The target is a phytanoyl-CoA dioxygenase from Alphaproteobacteria, or possibly one domain of it: MSETQDYRANGYVALAGLFPPVVLNAFYERMRRDLDLTNASMRRFTARGPLLTKDAIEIYALQYPPMLTFLWGLTPRIAQATGCALLPTYAYFRLYQRGDVCRIHTDRPACEHSVSLTIAYGDDTPWPLSVATVADPVPQPVVREDFGDTAFGSVAMQPGDGVLYQGVHHRHGRLDPNPNAWSAHLFLHWVDADGRYKDQAFDRPTIDRVNAGR

The starting design is a 66-residue minibinder: MSELVEKFEELFDKLEDALEEISEEKKEYKGIDFDKVEELFEAIASKLSNILEGSEDKKFFRRRRR

This is the structural model for those sequences.
């Protein structure tokens, strides 16, 4: 079964060797310096929403535009994998702590096609991402503690690897506590340019809403 | 490797500069002109593909099999 057929059948597919780890490391080191992430400045990027059990560092691409290199640059490769013409929506970086989990959830429409791209693990221990193989019919973000009776697959990626998944309709998360002192990842999102979520391109509705409220 | 990293560092610089030029406020990139964002997006997607295809580390840029 081809990469595209697997993706369509299961709602996710592993993309081994998606990006050179040396470039991801250079990006991470540059971002740490540029944003002074080694001290008290980290607090402005500290986040803890309903998905996580611990604080994490989250940095969005518009807060650090070099990150768009990965989102925009990988668009042709991910278009091949999905079999769709794609437009990017948004991207962010997340640094997890030891013992954190990412609760089972679904995502907002801007995340129709998503990649979790692994930058690095503090203790070199791959940490699985799990994705339900059955789609939820309504795009309603939810948070749950487990998959219940829903069938799912799990993928543990090495640095430079990605998992491509349909996060709006397929529940997903990281059930096992993070075994590493820290784990660094990029989340990259696209929509089908000819699909039902095409109005989410460039995360325009979100940016317009933020600009209007400010 | 060093050459590949240098090419990406140049892209990082160019993206940062370009986003600042197309927004009304440099900080947080407010007031972004999305027509110009689309043009920049297309240029970057093409350039990154060329960089990775020309690299000896092609094993990290998976090509779709026919």
């Amino acid at each position: 079964m081809s990469e595209t057929q697997d993706y369509r059948a299961n709602g996710y597919v592993a993309l081994a060797g998606l990006f050179p780890p040396v470039v991801l490391n250079a990006f991470y080191e540059r971002m740490r310096r540029d944003l002074d992430l080694t001290n008290a400045s980290m607090r402005r990027f500290t986040a803890r929403g309903p998905l996580l059990t611990k604080d994490a560092i989250e940095i969005y691409a518009l807060q650090y535009p070099p990150m768009l290199t990965f989102l925009w640059g990988l668009t042709p490769r991910i278009a091949q994998a999905t079999g769709c013409a794609l437009l990017p929506t948004y991207a962010y970086f997340r640094l997890y702590q030891r013992g954190d989990v990412c609760r089972i959830h679904t995502d907002r429409p801007a995340c129709e096609h998503s990649v979790s791209l692994t930058i690095a693990y503090g203790d070199d221990t791959p940490w699985p991402l799990s994705v339900a193989t059955v789609a939820d019919p309504v795009p309603q973000p939810v948070v749950r503690e487990d998959f219940g009776d829903t069938a799912f697959g799990s993928v543990a990626m090495q640095p430079g690897d990605g998992v491509l998944y349909q996060g709006v309709h397929h529940r997903h998360g990281r059930l096992d506590p993070n075994p590493n002192a820290w784990s660094a990842h990029l989340f990259l999102h696209w929509v089908d340019a000819d699909g039902r979520y095409k109005d989410q391109a460039f995360d325009r509705p979100t940016i317009d809403r933020v600009n209007a409220g400010r | 490797m060093s050459e590949l990293v240098e090419k990406f560092e140049e892209l990082f610089d160019k993206l940062e500069d370009a986003l600042e030029e197309i927004s009304e406020e440099k900080k947080e990139y407010k007031g972004i002109d999305f027509d110009k964002v689309e043009e920049l997006f297309e240029a970057i997607a093409s350039k990154l593909s060329n960089i990775l295809e020309g690299s000896e580390d092609k094993k990290f840029f998976r090509r779709r099999r026919r």

The site is a largely helical, hydrophobic surface. Binder helix 1 lies across target V22, V23 and F27 and the stretch from P65 to W72, with its acidic side chains near target R30. Helix 2 also meets target W72, and extends to F202, R204 and I207 at one end and F19 and G73 at the other. All structures and binding effects described here are computed predictions, not measurements. Each mutant is compared with the parent, the best design at that point.

F41Y, in binder helix 2, is predicted to bind better. The phenylalanine rests against target W72, T75, P88 and F202, and the tyrosine keeps all of these except T75. Farther along the helix, binder L52 loses touch with target P20. No new contact appears, so the contacts do not readily explain the gain. This mutant becomes the parent.

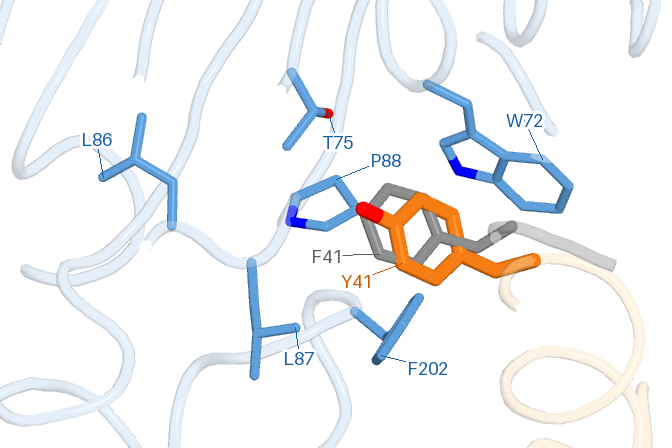
F41Y, with the old side chain in gray, the new one in orange and target residues, including W72, T75, P88 and F202, in blue. In every panel, a dashed line is a polar contact in that particular model; the text counts only contacts that most of the models share.

R64W, in the binder's C-terminal tail, comes out behind in the prediction. The arginine has no stable partner, whereas the tryptophan reaches target L18, L74 and R77. Added contact is therefore not enough, perhaps because holding a loose tail against the target costs more than the ring returns. The parent keeps R64.

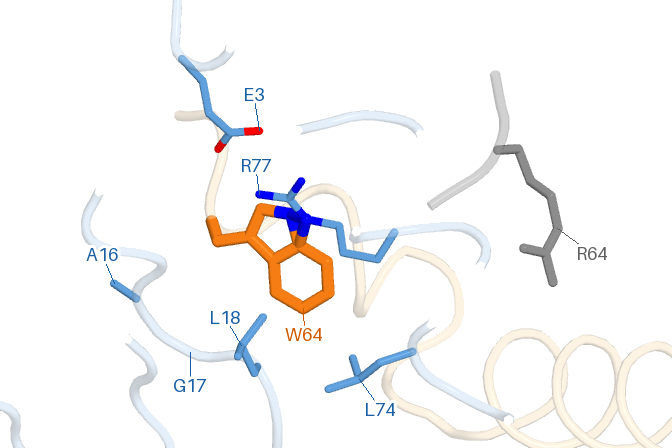
R64W near target L18, L74 and R77, with the parent superposed on the mutant's pose.

V5R, near the start of helix 1, is expected to reduce affinity sharply. The valine sits against target V22, and with arginine in its place the binder cannot be positioned reliably. A long, charged side chain is probably a poor match for this small nonpolar contact. The mutation is dropped.

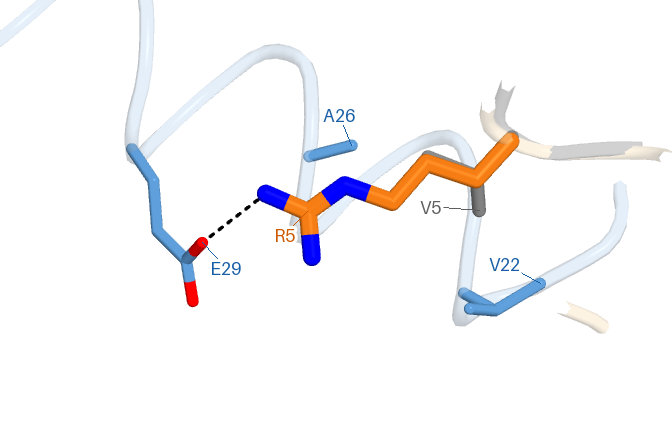
V5R beside target V22, A26 and E29.

The helix 1 mutant F12L is expected to be a much weaker binder. In the parent, the ring lies among target F27, R30, P66, T69 and F70, while the mutant has no well-defined binding mode. Leucine is still hydrophobic, which suggests that this pocket needs the reach and flat face of an aromatic ring as well. The parent is unchanged.

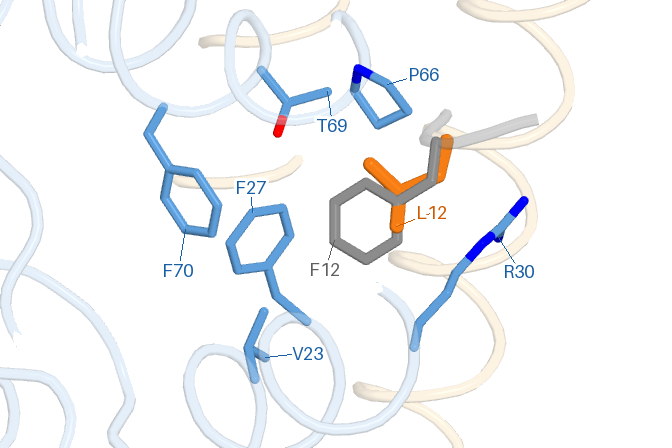
F12L among target F27, R30, P66, T69 and F70.

With L15P, a turn farther along, predicted binding is greatly reduced. The binder's leucine contacts target P66, L68, T69 and W72, and the proline mutant gives no dependable complex. Proline lacks the backbone NH that a helix uses for hydrogen bonding, so it likely distorts helix 1 while also removing the leucine's packing. It is not kept.

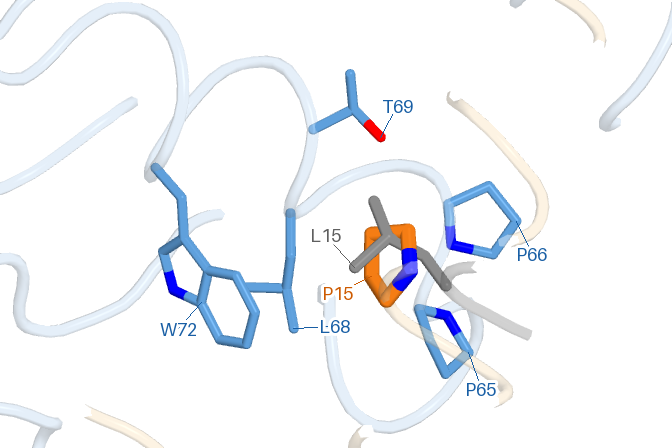
L15P facing target P66, L68, T69 and W72.

F34D, at the start of helix 2, is predicted to bind far worse. The phenylalanine lies against target F202, R204 and I207, and after the mutation the binder's placement is uncertain. Aspartate could in principle pair with target R204, but that possibility apparently does not make up for a ring covering the nonpolar residues around it. Binder F34 stays.

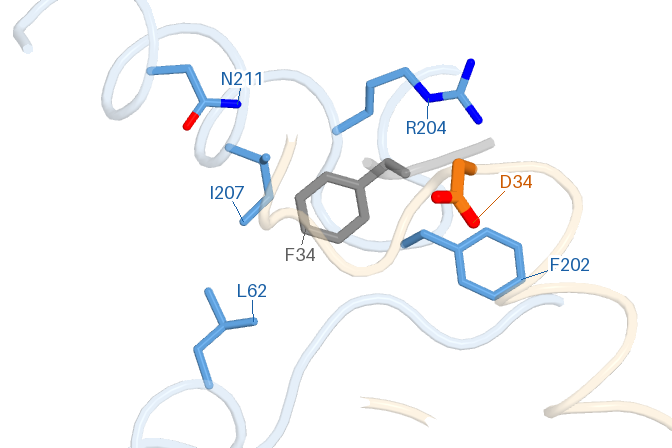
F34D next to target F202, R204 and I207.

At the binder's N-terminus, M1W is expected to reduce affinity. The methionine makes no lasting contact in the parent, and the tryptophan settles against target V22. That added contact does not explain the loss. As in the tail, a large ring at the end of the chain finds some surface without helping, and the mutation is set aside.

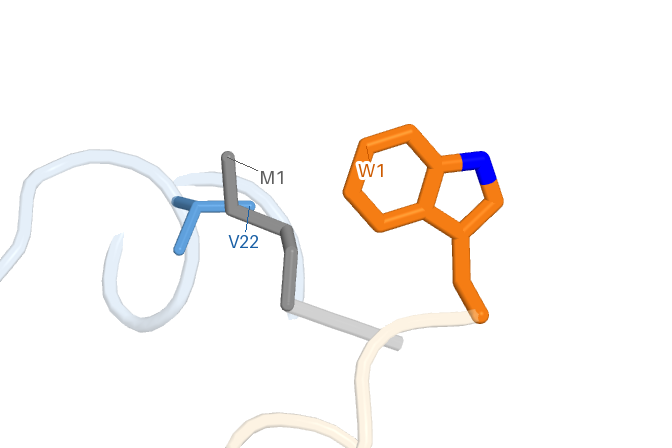
M1W near target V22, with the parent superposed on the mutant's pose.

K30Q, in the loop between binder helices 1 and 2, comes out far behind in the prediction. The lysine only grazes target R214. The glutamine brushes target N211 and R214, and binder E28 picks up a contact with target Q63. Removing a positive charge near an arginine might seem helpful, and these small shifts do not account for so large a drop. The parent retains its lysine.

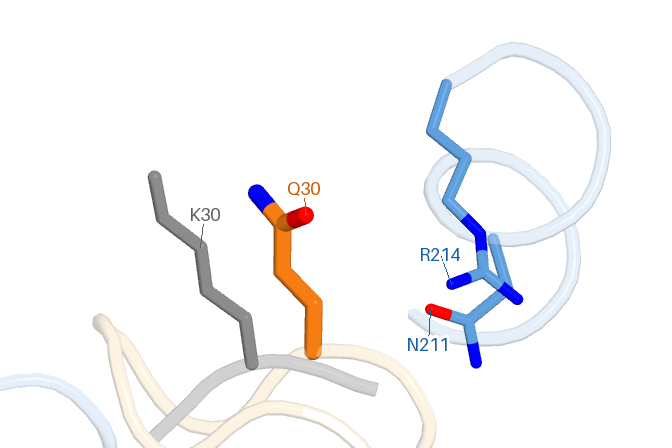
K30Q beside target N211 and R214.

Y41A, in helix 2, is expected to enhance affinity. Alanine still touches target W72 and F202 but gives up the tyrosine's contact with P88. Elsewhere, binder A45 meets target P76, binder V5 reaches target A26, and binder L15 trades target P66 for P65. Binder L19 loses target L68, and binder E16 is no longer close to the like charge of target D34. Changes along both helices suggest that removing the ring lets the binder seat itself differently. Size alone is not the rule, since tyrosine comes out ahead of the smaller phenylalanine. The A41 mutant becomes the parent.

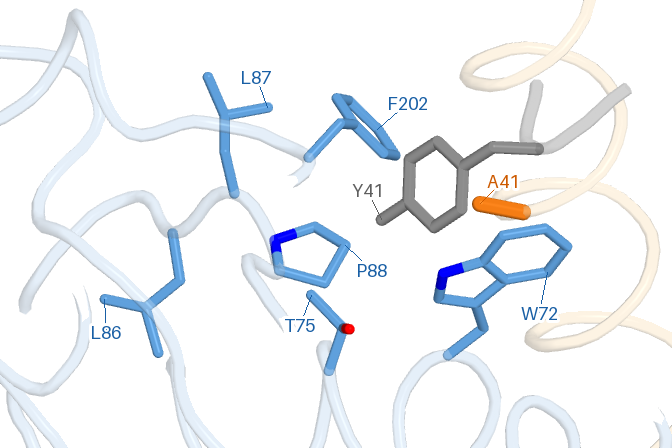
Y41A among target W72, T75, P88 and F202.

When R64W is made in this parent, predicted binding is essentially unchanged. The arginine again lacks a consistent partner, while the tryptophan lies against target L74 and R77 and forms a hydrogen bond to the backbone of target L18. In neither background do the extra tail contacts bring a predicted gain, so the mutation is not adopted.

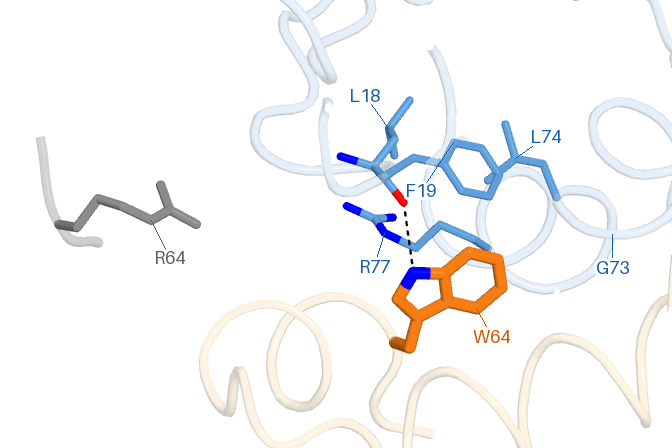
R64W near target L18, G73, L74 and R77, with the parent superposed on the mutant's pose.

I44V, in helix 2, comes out about level with the parent in the prediction. Both side chains contact target W72. Valine is a beta-branched hydrophobic residue like isoleucine, only a carbon smaller, and that carbon appears to contribute little here. The parent continues with I44.

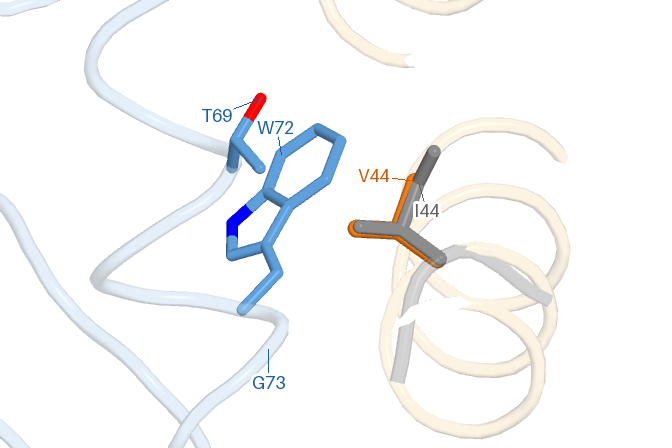
I44V beside target T69, W72 and G73.

R62D, in binder helix 3, is predicted to bind about as well as the parent. Neither residue engages the target in any sustained way, which probably explains why even a charge reversal is tolerated. The arginine stays.

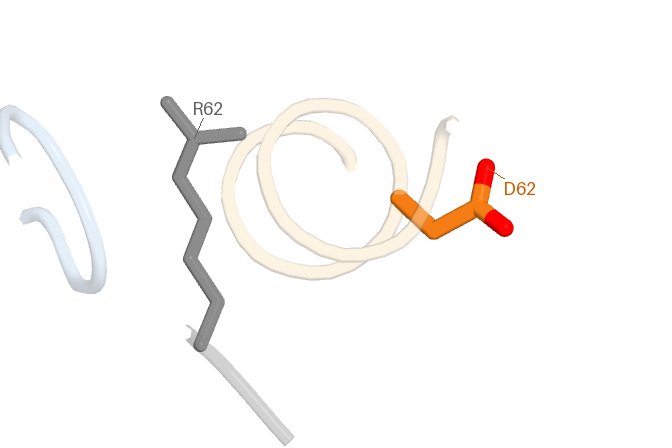
R62D, with the parent superposed on the mutant's pose and no target residue near enough to draw.

The helix 1 mutant L15Y is predicted to bind much worse. The leucine fits among target P65, L68, T69 and W72, but the tyrosine holds no stable contact at all. Its neighbors suffer too: binder L11, F12 and E16 lose target T69, F27 and P66, respectively. Binder L19 gains target L68 and W72, and binder V5 gains target V23, without making up the difference. The likely reading is that tyrosine is too bulky or too polar for the leucine's place and shifts the helix. Leucine is retained.

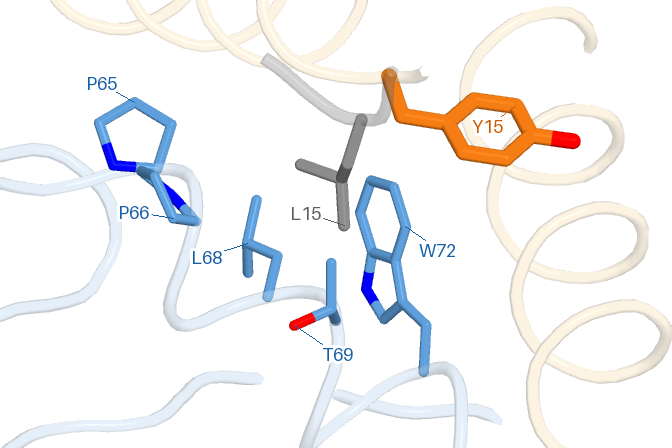
L15Y facing target P65, L68, T69 and W72.

A41D, in helix 2, is expected to reduce affinity severely. The alanine sits against target W72 and F202, and the aspartate mutant has no trustworthy bound arrangement. This position accommodates phenylalanine, tyrosine and alanine, so the problem is probably charge: a carboxylate beside these rings would shed water with little to compensate. Aspartate is also a poorer helix former than alanine. The parent keeps A41.

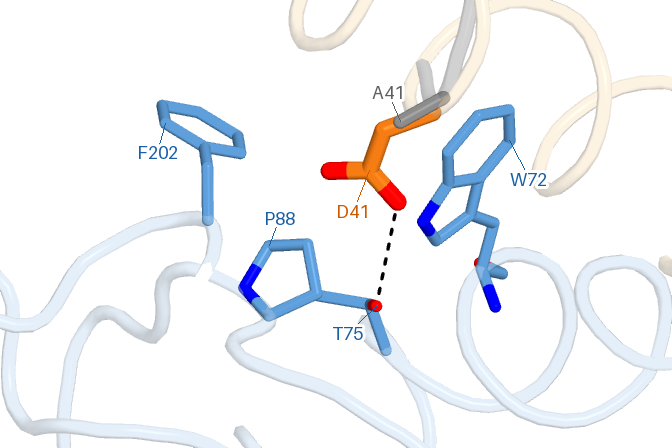
A41D among target W72, T75, P88 and F202.

L48N, farther down helix 2, falls far behind in the prediction. The leucine covers target F19 and G73, and with asparagine the binder finds no clear position. Because glycine has no side chain, target G73 leaves room for a hydrophobic group to approach the helix, a role that a polar amide likely fills poorly. The mutation is discarded.

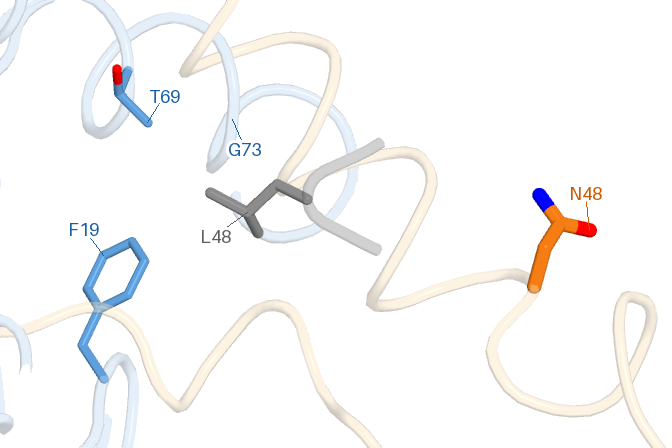
L48N near target F19, T69 and G73, with the mutant superposed on the parent's pose.

The helix 1 mutant F12Y is expected to be a stronger binder. Tyrosine keeps the phenylalanine's contacts with target F27, R30, P66, T69 and F70, while binder V5 gains target V23 and binder F8 gains target F70. No hydrogen bond to the target is evident for the new hydroxyl, so the benefit may come from closer seating of helix 1. Together with F12L, this points to a pocket that prefers an aromatic ring. The mutation is kept.

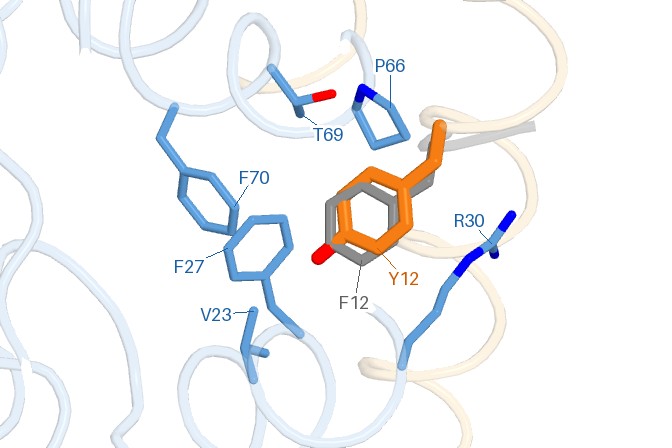
F12Y among target F27, R30, P66, T69 and F70.

The best design carries F12Y and F41A, the latter reached by way of tyrosine, and is predicted to bind far better than the start, with a confidently modelled interface: MSELVEKFEELYDKLEDALEEISEEKKEYKGIDFDKVEELAEAIASKLSNILEGSEDKKFFRRRRR

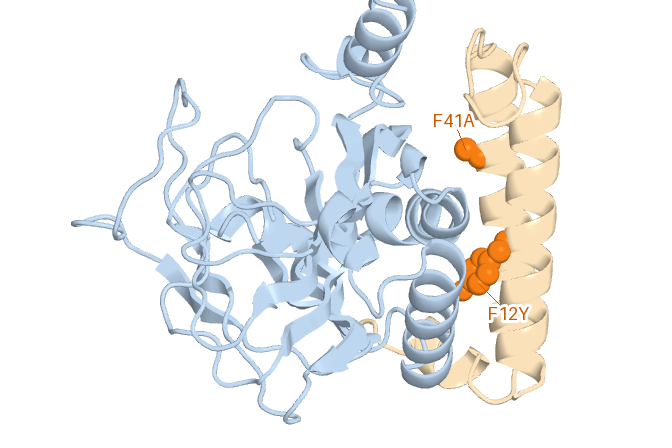
The final complex, with the target in pale blue, the binder in pale orange and the side chains changed by F12Y and F41A as orange spheres.

For this target, the predictions favor two helices that present a mostly hydrophobic face. On helix 1, binder position 12 needs an aromatic ring in the pocket lined by target F27, R30, P66, T69 and F70, with tyrosine the best of those tried. Position 15 favors leucine against target L68, T69 and W72, and position 5 favors a compact nonpolar residue over arginine beside target V22. Binder D13 forms a salt bridge with target R30 in the model, though its contribution is untested.

On helix 2, the predictions favor phenylalanine at position 34 against target F202, R204 and I207, and leucine at 48 over target F19 and G73. Between them, nonpolar side chains surround target W72, with alanine the best tried at binder position 41 and either isoleucine or valine serving at 44. The binder's loop lysine at 30 is worth keeping, although the reason is unclear.

The changes to avoid, by these predictions, are charged or amide side chains at the hydrophobic contacts, a smaller aliphatic residue at binder position 12, and proline or tyrosine at 15. Tryptophan at position 1 or 64 adds contacts but no predicted affinity. The predicted gains come from adjusting side chains already within the interface.